# Designing a minibinder against a Lar family restriction alleviation protein

The binder covers a surface of helices and loops, rich in arginine, lysine and histidine, on a Lar family restriction alleviation protein from Hyphomicrobiales. All structures and changes in binding described here are predicted, not measured.

Target sequence: MTAPICPTCQTPARLTGGAEIYPHRSDLAALRIWKCDVCPSAYVGCHPGTEDALGTPAGPELRKARMTLHHSRIDPLWKKADQCGAYQPEDARARKQIQRAARVRVYAYLADRMGLTTDETHTGMFSIEQCREAWRVLTGVTYPQIRAWAHQRQAPKTADLNKGRAA

Starting binder, 86 residues: DFLKELFKNKEKFKKFKDEFLDDIKEDEDDFSKKDKKLVDYFLKLLESIRPGDSEEDFPELFDINEYLHDKYGSSTFYDFYFKFKR

The predicted pose of the binder on its target:
């Protein structure tokens, strides 16, 4: 098992448990928890019965920043993707498929703009500074713009030549 | 305390659970064994919540909910809180 790296200070977390983090909760003593010893109140839980971290260590401020970013900036882009354009999906399954594809594109766009890999581009991995950068990158951006960006990068270079000919 | 608000109406709490399950259903075939166990554990934690309980009574919920949202795009407690607070 690899210790998660605290995104704030870049220090490997220390494996500890509920007895240290929640000393008043004897019922939680068996929990496995990864704690950053540098950053105040920064920790993250594990998959039950394992040492596999659910994310990277975060204190209350970073947790709120990550939540605010995905709830208020990222998720609205892909959750409303089925409402962009003239199509009305036939059912809830078709709508969710449109949303899932949009989610992939939104995160790919974010990764490109931030200079990150797709594996690195998850809000659960972000520092506060990365949350602020992601917010700035997405300010004023619409899903149709992201979809057009995605199509352009997936299409051969001849798509740019065709656009010039149609003009 | 949004968990306290959530538990004021058991019907709304049930709707959250149903919506969460619908959200993860399309990724179900791609779940690792650990993710299947995590979802089962999360649902069991949700079932153990009682009127008067708070976020502090269930400190595991947010890391799990955040992980599942981050990986699968499932609904979060914050989405649910704002949806029904209005």
């Amino acid at each position: 098992m690899t210790a998660p790296i605290c995104p704030t200070c870049q220090t490997p977390a220390r494996l500890t448990g509920g007895a240290e983090i929640y000393p008043h909760r004897s019922d939680l003593a068996a929990l496995r928890i990864w704690k950053c010893d540098v950053c105040p109140s920064a920790y993250v839980g594990c998959h039950p019965g394992t040492e596999d971290a659910l994310g990277t260590p975060a204190g209350p401020e970073l947790r709120k920043a990550r939540m605010t970013l995905h709830h208020s900036r990222i998720d609205p882009l892909w959750k409303k993707a089925d409402q962009c354009g003239a199509y009305q999906p036939e059912d809830a399954r078709a709508r969710k498929q449109i949303q899932r594809a949009a989610r992939v594109r939104v995160y790919a766009y974010l990764a490109d703009r931030m200079g990150l890999t797709t594996d690195e581009t998850h809000t659960g991995m972000f520092s506060i500074e990365q949350c602020r950068e992601a917010w700035r990158v997405l300010t004023g951006v619409t899903y149709p713009q992201i979809r057009a960006w995605a199509h352009q990068r997936q299409a051969p270079k001849t798509a740019d030549l065709n656009k010039g000919r149609a003009a | 305390d949004f968990l306290k608000e959530l538990f004021k109406n058991k019907e709304k709490f049930k709707k959250f659970k149903d919506e969460f399950l619908d959200d993860i259903k399309e990724d179900e075939d791609d779940f690792s064994k650990k993710d299947k166990k995590l979802v089962d554990y999360f649902l069991k934690l949700l079932e153990s919540i009682r009127p008067g309980d708070s976020e502090e009574d269930f400190p595991e919920l947010f890391d799990i909910n955040e992980y599942l949202h981050d990986k699968y795009g499932s609904s979060t407690f914050y989405d649910f809180y704002f949806k029904f607070k209005r």

Binder helix 4 runs from the target's Y22 and L31 to its H70 and R103. Helix 3 meets the target loop around H47, helix 5 lies against target M67 and H71, and helix 2 reaches target K96 and R100. Each variant is made from, and compared with, the incumbent, the best design so far. Mutations are always in the binder.

## D27N + Y78H

In helix 2, D27 forms a salt bridge with target R100, and in helix 5, Y78 rests on target M67. With both mutated, the modelled interface improves, and this variant becomes the incumbent.

N27 holds target R100 through a hydrogen bond, and H78 stays on target M67, now joined by binder F77. Binder D23 loses its salt bridge to target K96. Fuller coverage of the methionine may explain the gain, though neither mutation is tested alone.

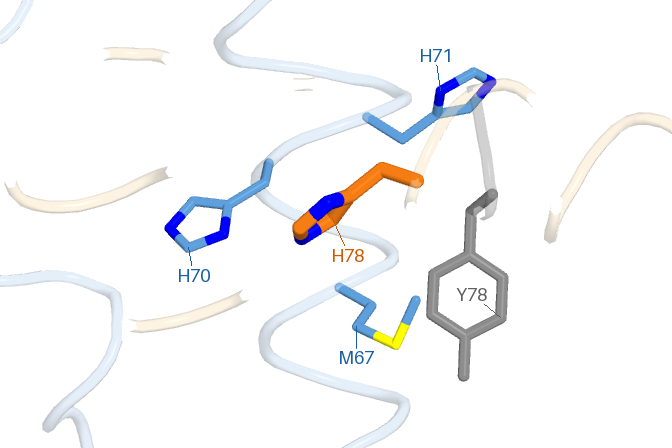
Y78H beside target M67, H70 and H71, with the old side chain gray, the new one orange and target residues blue. Here and below, any dashes link polar atoms that lie close in one sampled model; the discussion ignores those that don't recur across predictions.

## K34L + E55D

K34, in helix 3, lies against target H47 and pairs with target D52, while loop residue E55 has no lasting contact. The predicted effect is neutral, so the incumbent stays.

L34 keeps the contact with target H47 but cannot form the salt bridge, which suggests that this charge pair is dispensable. D55 also finds no steady partner.

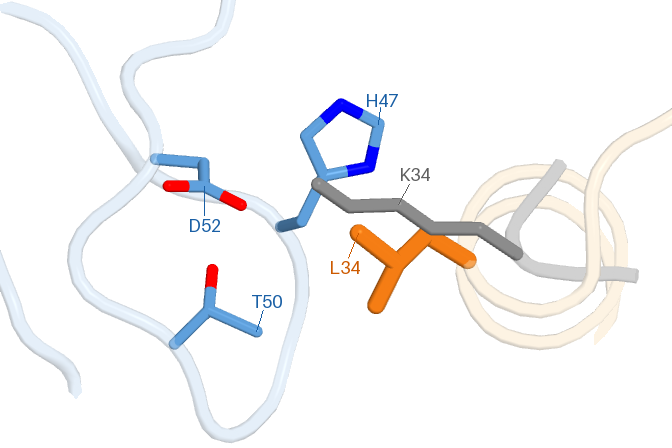
K34L with target H47, T50 and D52.

## K71D + F82H

K71 in helix 4 only grazes target R103, whereas F82 in helix 5 spreads over target M67, T68 and H71. Predicted binding is weaker, and the pair is dropped.

H82 reaches only target H71, and D71 remains peripheral. The smaller, more polar ring probably covers this patch less well, although the charge reversal may contribute.

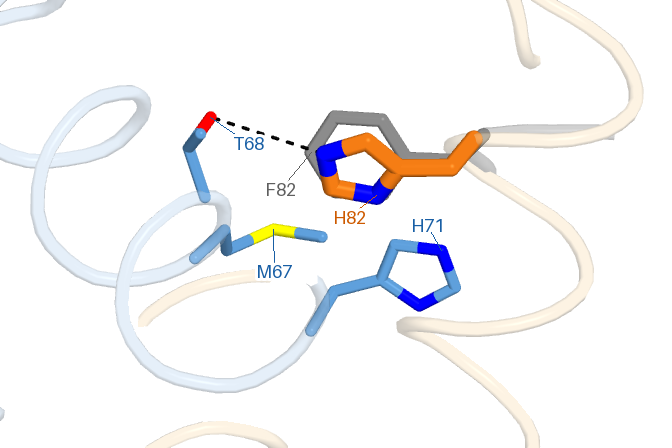
F82H with target M67, T68 and H71.

## D30E + E60L + S75T

D30 in helix 2 has no stable partner, E60 in helix 4 touches target L31, and loop residue S75 hydrogen-bonds to target K79. The modelled interface is about as good as before, and the incumbent stands.

E30 gains a salt bridge to target R100, L60 stays on target L31, and T75 keeps the hydrogen bond while adding packing against target D75, W78 and K79. Losses elsewhere, including binder E26's contacts with target K96 and R100, may offset these gains.

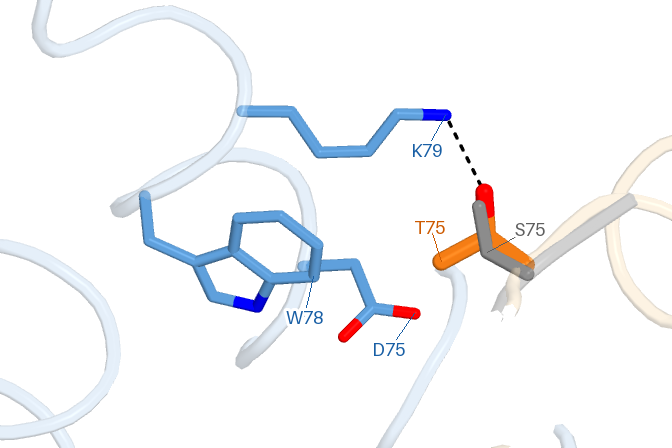
S75T with target D75, W78 and K79.

## P59I + F82T

P59, in helix 4, sits against target Y22, and F82 covers target M67, T68 and H71. The predicted effect is negative, and neither mutation is kept.

I59 shifts to target Y43 and R63, while T82 makes no steady contact. Threonine is probably too short to replace the phenyl ring, but the proline substitution may share the blame.

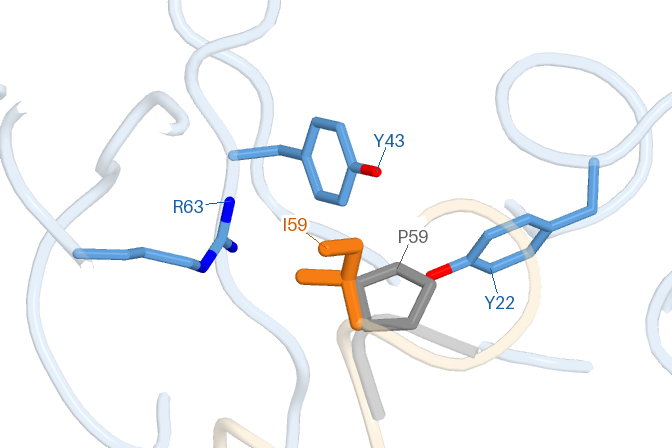
P59I with target Y22, Y43 and R63.

## Y41K + F82M

This variant replaces Y41 of helix 3, which leans on target P48, along with F82 on the patch around target T68. The modelled interface deteriorates, leaving the incumbent in place.

K41 still touches target P48 and adds a hydrogen bond to the backbone of target C46. M82 has no persistent contact, hinting that a flexible hydrophobic chain cannot stand in for the flat ring.

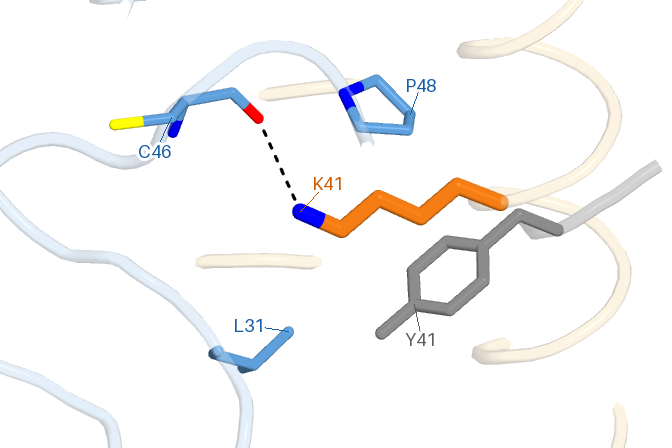
Y41K with target L31, C46 and P48.

## E60T + D70Y + F82N

E60 touches target L31, and F82 lies over target M67, T68 and H71. D70, in helix 4, hydrogen-bonds with target R103, H122 and T123. The combination gives weaker predicted binding and is set aside.

T60 adds hydrogen bonds to target Y22. Y70 trades the bonds to target H122 and T123 for one to the backbone of target T118, and N82 only brushes target H71. Loss of the phenylalanine is again a plausible cause, though not an isolated one.

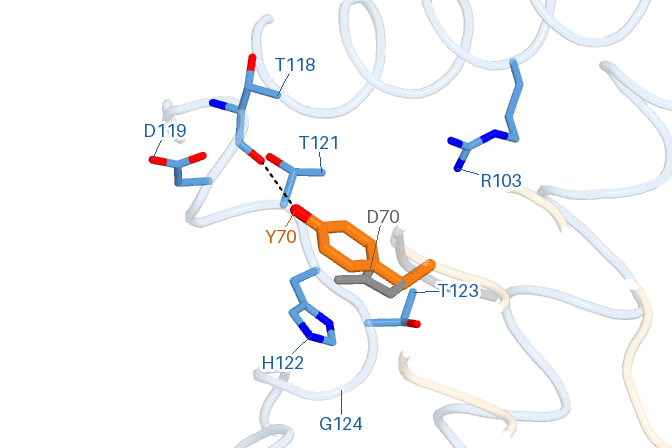
D70Y with target R103, T118, H122, T123 and their neighbours.

## D57N + E66K + K71G

The backbone of loop residue D57 bonds to target R25. In helix 4, E66 hydrogen-bonds to target H70 and the backbone of target M67, and K71 skims target R103. The predicted effect is strongly negative, and the variant is discarded.

The binder cannot be placed reliably on the target, so there are no new contacts to interpret. K66 might be repelled by target R63 and R66, and glycine might loosen helix 4.

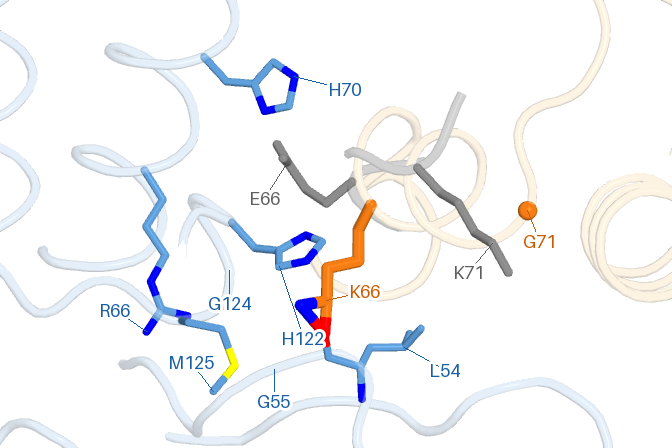
E66K + K71G with target residues including R66, H70, H122 and G124.

## E60L + E66I + H69N

These positions all lie in helix 4: E60 meets target L31, E66 meets target M67 and H70, and H69 meets target H70, D75 and R103. Predicted binding is stronger, making this the new incumbent.

L60 remains on target L31, and I66 nestles against target R66 and M67. N69 hydrogen-bonds to target H70 as well as D75. Binder P59 and F62 also gain contact with target R63, and binder D53 pairs with target R25.

Isoleucine plausibly suits the methionine and the nonpolar stem of the arginine, while the compact amide suits its polar neighbours. E60L also appears in an earlier neutral variant, which points tentatively to the other mutations.

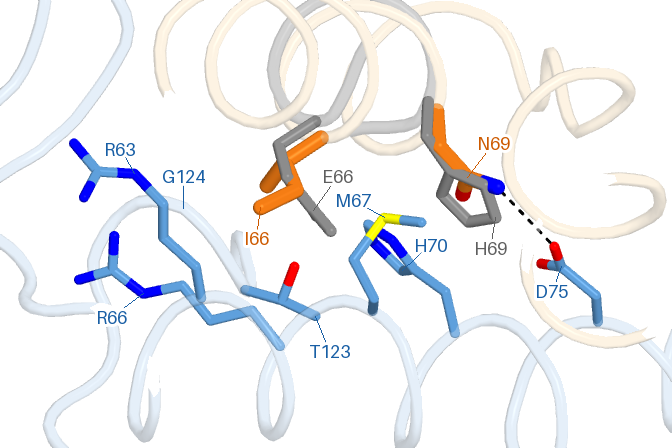
H69N + E66I with target residues including R66, M67, H70 and D75.

## D30E + R86Q

Neither D30 in helix 2 nor the terminal R86 contacts the target steadily. Predicted binding is essentially unchanged, and neither mutation is adopted.

E30 again forms a salt bridge with target R100, while Q86 stays free. Such a charge pair may earn little because both partners are already well solvated.

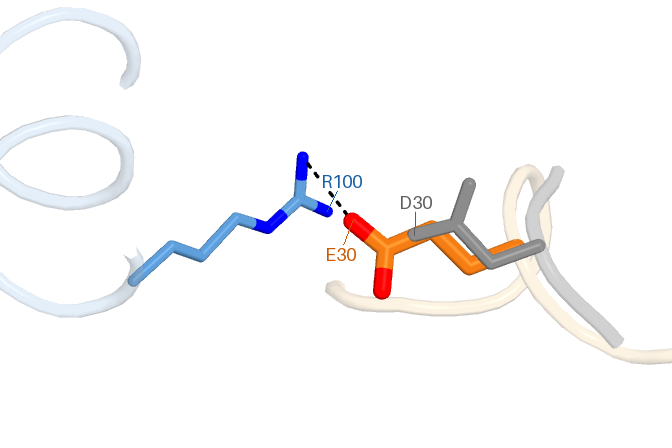
D30E with target R100.

## D70E + Y81W

In the incumbent, D70 hydrogen-bonds with target H70, R103, T123 and G124, and Y81 in helix 5 touches target M67. The modelled interface holds level, so the incumbent remains.

E70 keeps its backbone bond to target R103 but exchanges the others for a bond to target H122. W81 extends to target K64, and this wider packing may balance the lost bonds.

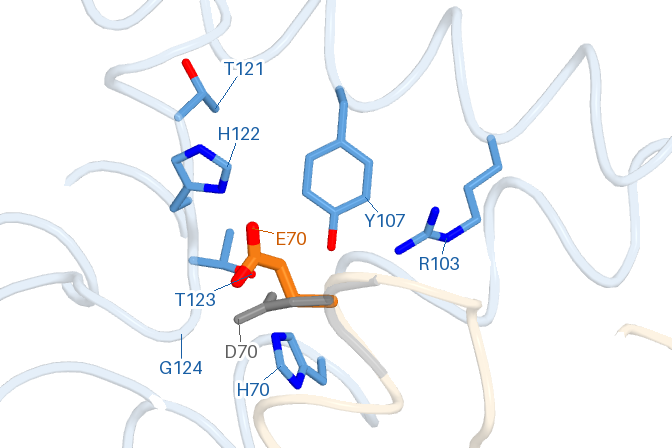
D70E with target residues including H70, R103, H122, T123 and G124.

## D53E + P59A + N69P

Loop residue D53 pairs with target R25, P59 contacts target Y22, Y43 and R63, and the N69 side chain bonds to target H70 and D75. Here the predicted effect is negative, and nothing carries forward.

E53 preserves the salt bridge, but A59 loses target Y22 and P69 loses target D75. Proline may also strain helix 4, since it has no backbone NH to donate.

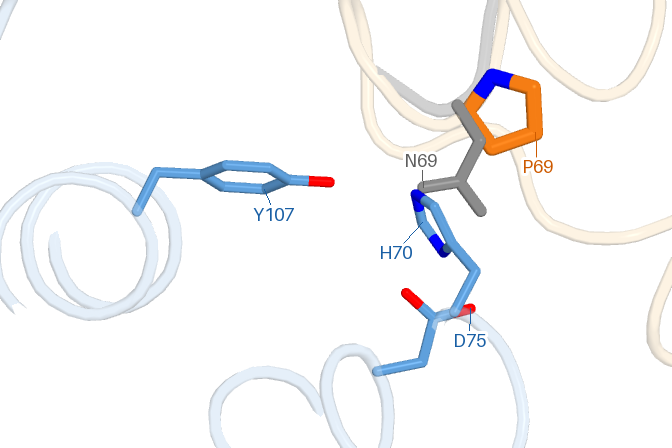
N69P with target H70, D75 and Y107.

## K34W + I64L

K34 engages target H47 and D52, while I64 in helix 4 scarcely reaches target L54. The modelled interface deteriorates sharply, and the incumbent is retained.

L64 now rests on target L54, but W34 has no stable contact. Since K34L sheds the salt bridge without apparent cost, losing target H47 or accommodating a bulky ring is the likelier problem. I64L could also disturb the binder's own packing.

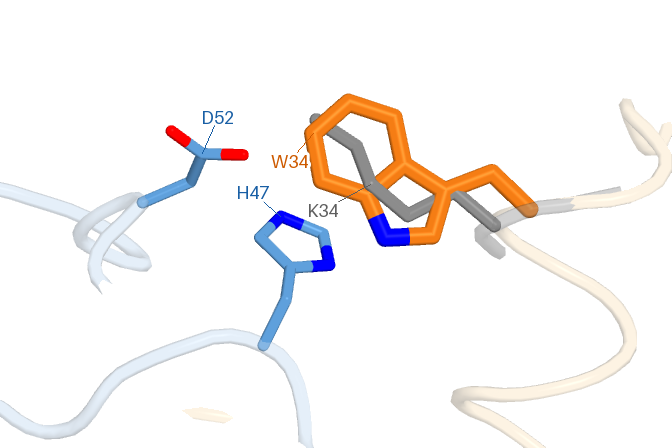
K34W with target H47 and D52.

## K37Q + I64R

Both residues lie at the margin of the interface, K37 of helix 3 near target P48 and I64 near target L54. Predicted binding weakens, and the variant is dropped.

Q37 stays marginal. R64 contacts target L54, while binder D63 loses both that leucine and its salt bridge to target R63. The new arginine may be disrupting the neighbouring aspartate.

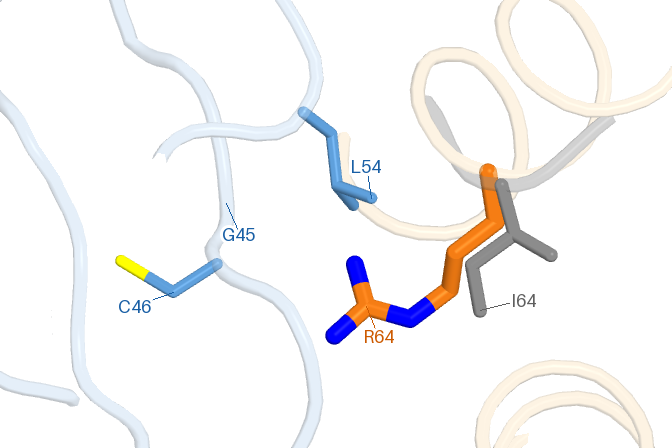
I64R with target G45, C46 and L54.

## L38V + F62Q

L38 in helix 3 spans target H47 and L54, and F62 in helix 4 lies across target R63 and M67. The predicted effect is negligible, and the incumbent stays.

The shorter V38 keeps only target H47, while Q62 retains the phenylalanine's partners. Both positions appear to have some latitude.

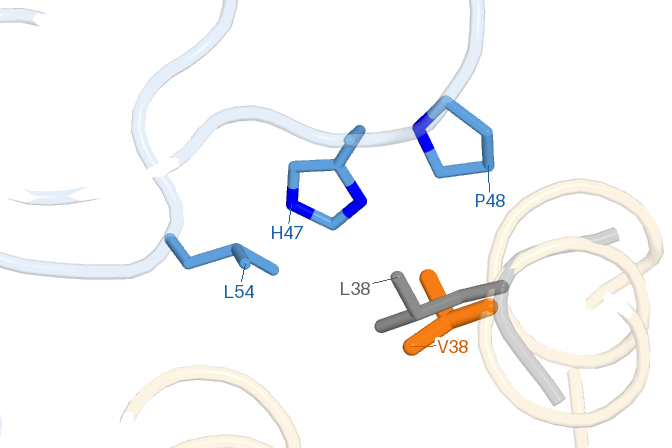
L38V with target H47, P48 and L54.

## D27N + E60L + E66I + H69N + Y78H

The best design combines D27N + Y78H with E60L + E66I + H69N. Its interface is modelled with confidence, and its predicted binding is stronger than that of the starting binder.

Final sequence: DFLKELFKNKEKFKKFKDEFLDDIKENEDDFSKKDKKLVDYFLKLLESIRPGDSEEDFPLLFDINIYLNDKYGSSTFHDFYFKFKR

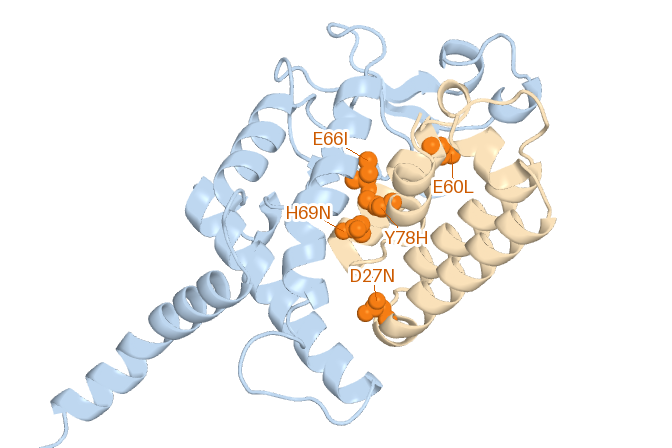
The whole final complex, with the target pale blue, the binder pale orange and the mutated side chains as orange spheres.

## What the predictions favor on this target

Helix 4 carries most of the modelled interface. The favored combination places nonpolar L60 on target L31 and I66 on target R66 and M67, with P59 against target Y22. Short polar side chains supply the bonds: D63 to target G45 and R63, N69 to target H70 and D75, and D70 to the target loop at T123, where glutamate also appears tolerated.

On the flanks, the predictions favor rings around target M67, including binder H78 and especially F82, as every variant replacing that phenylalanine fares worse. Binder position 34 appears to need a side chain that stays on target H47, as lysine and leucine do. A neutral N27 suffices at target R100, and an added salt bridge there brings no evident gain.

The predictions argue against tryptophan at binder position 34, lysine at 66, proline at 69, and replacing P59, I64 or K71. Each of these warnings rests on combined mutations, so the individual costs remain uncertain.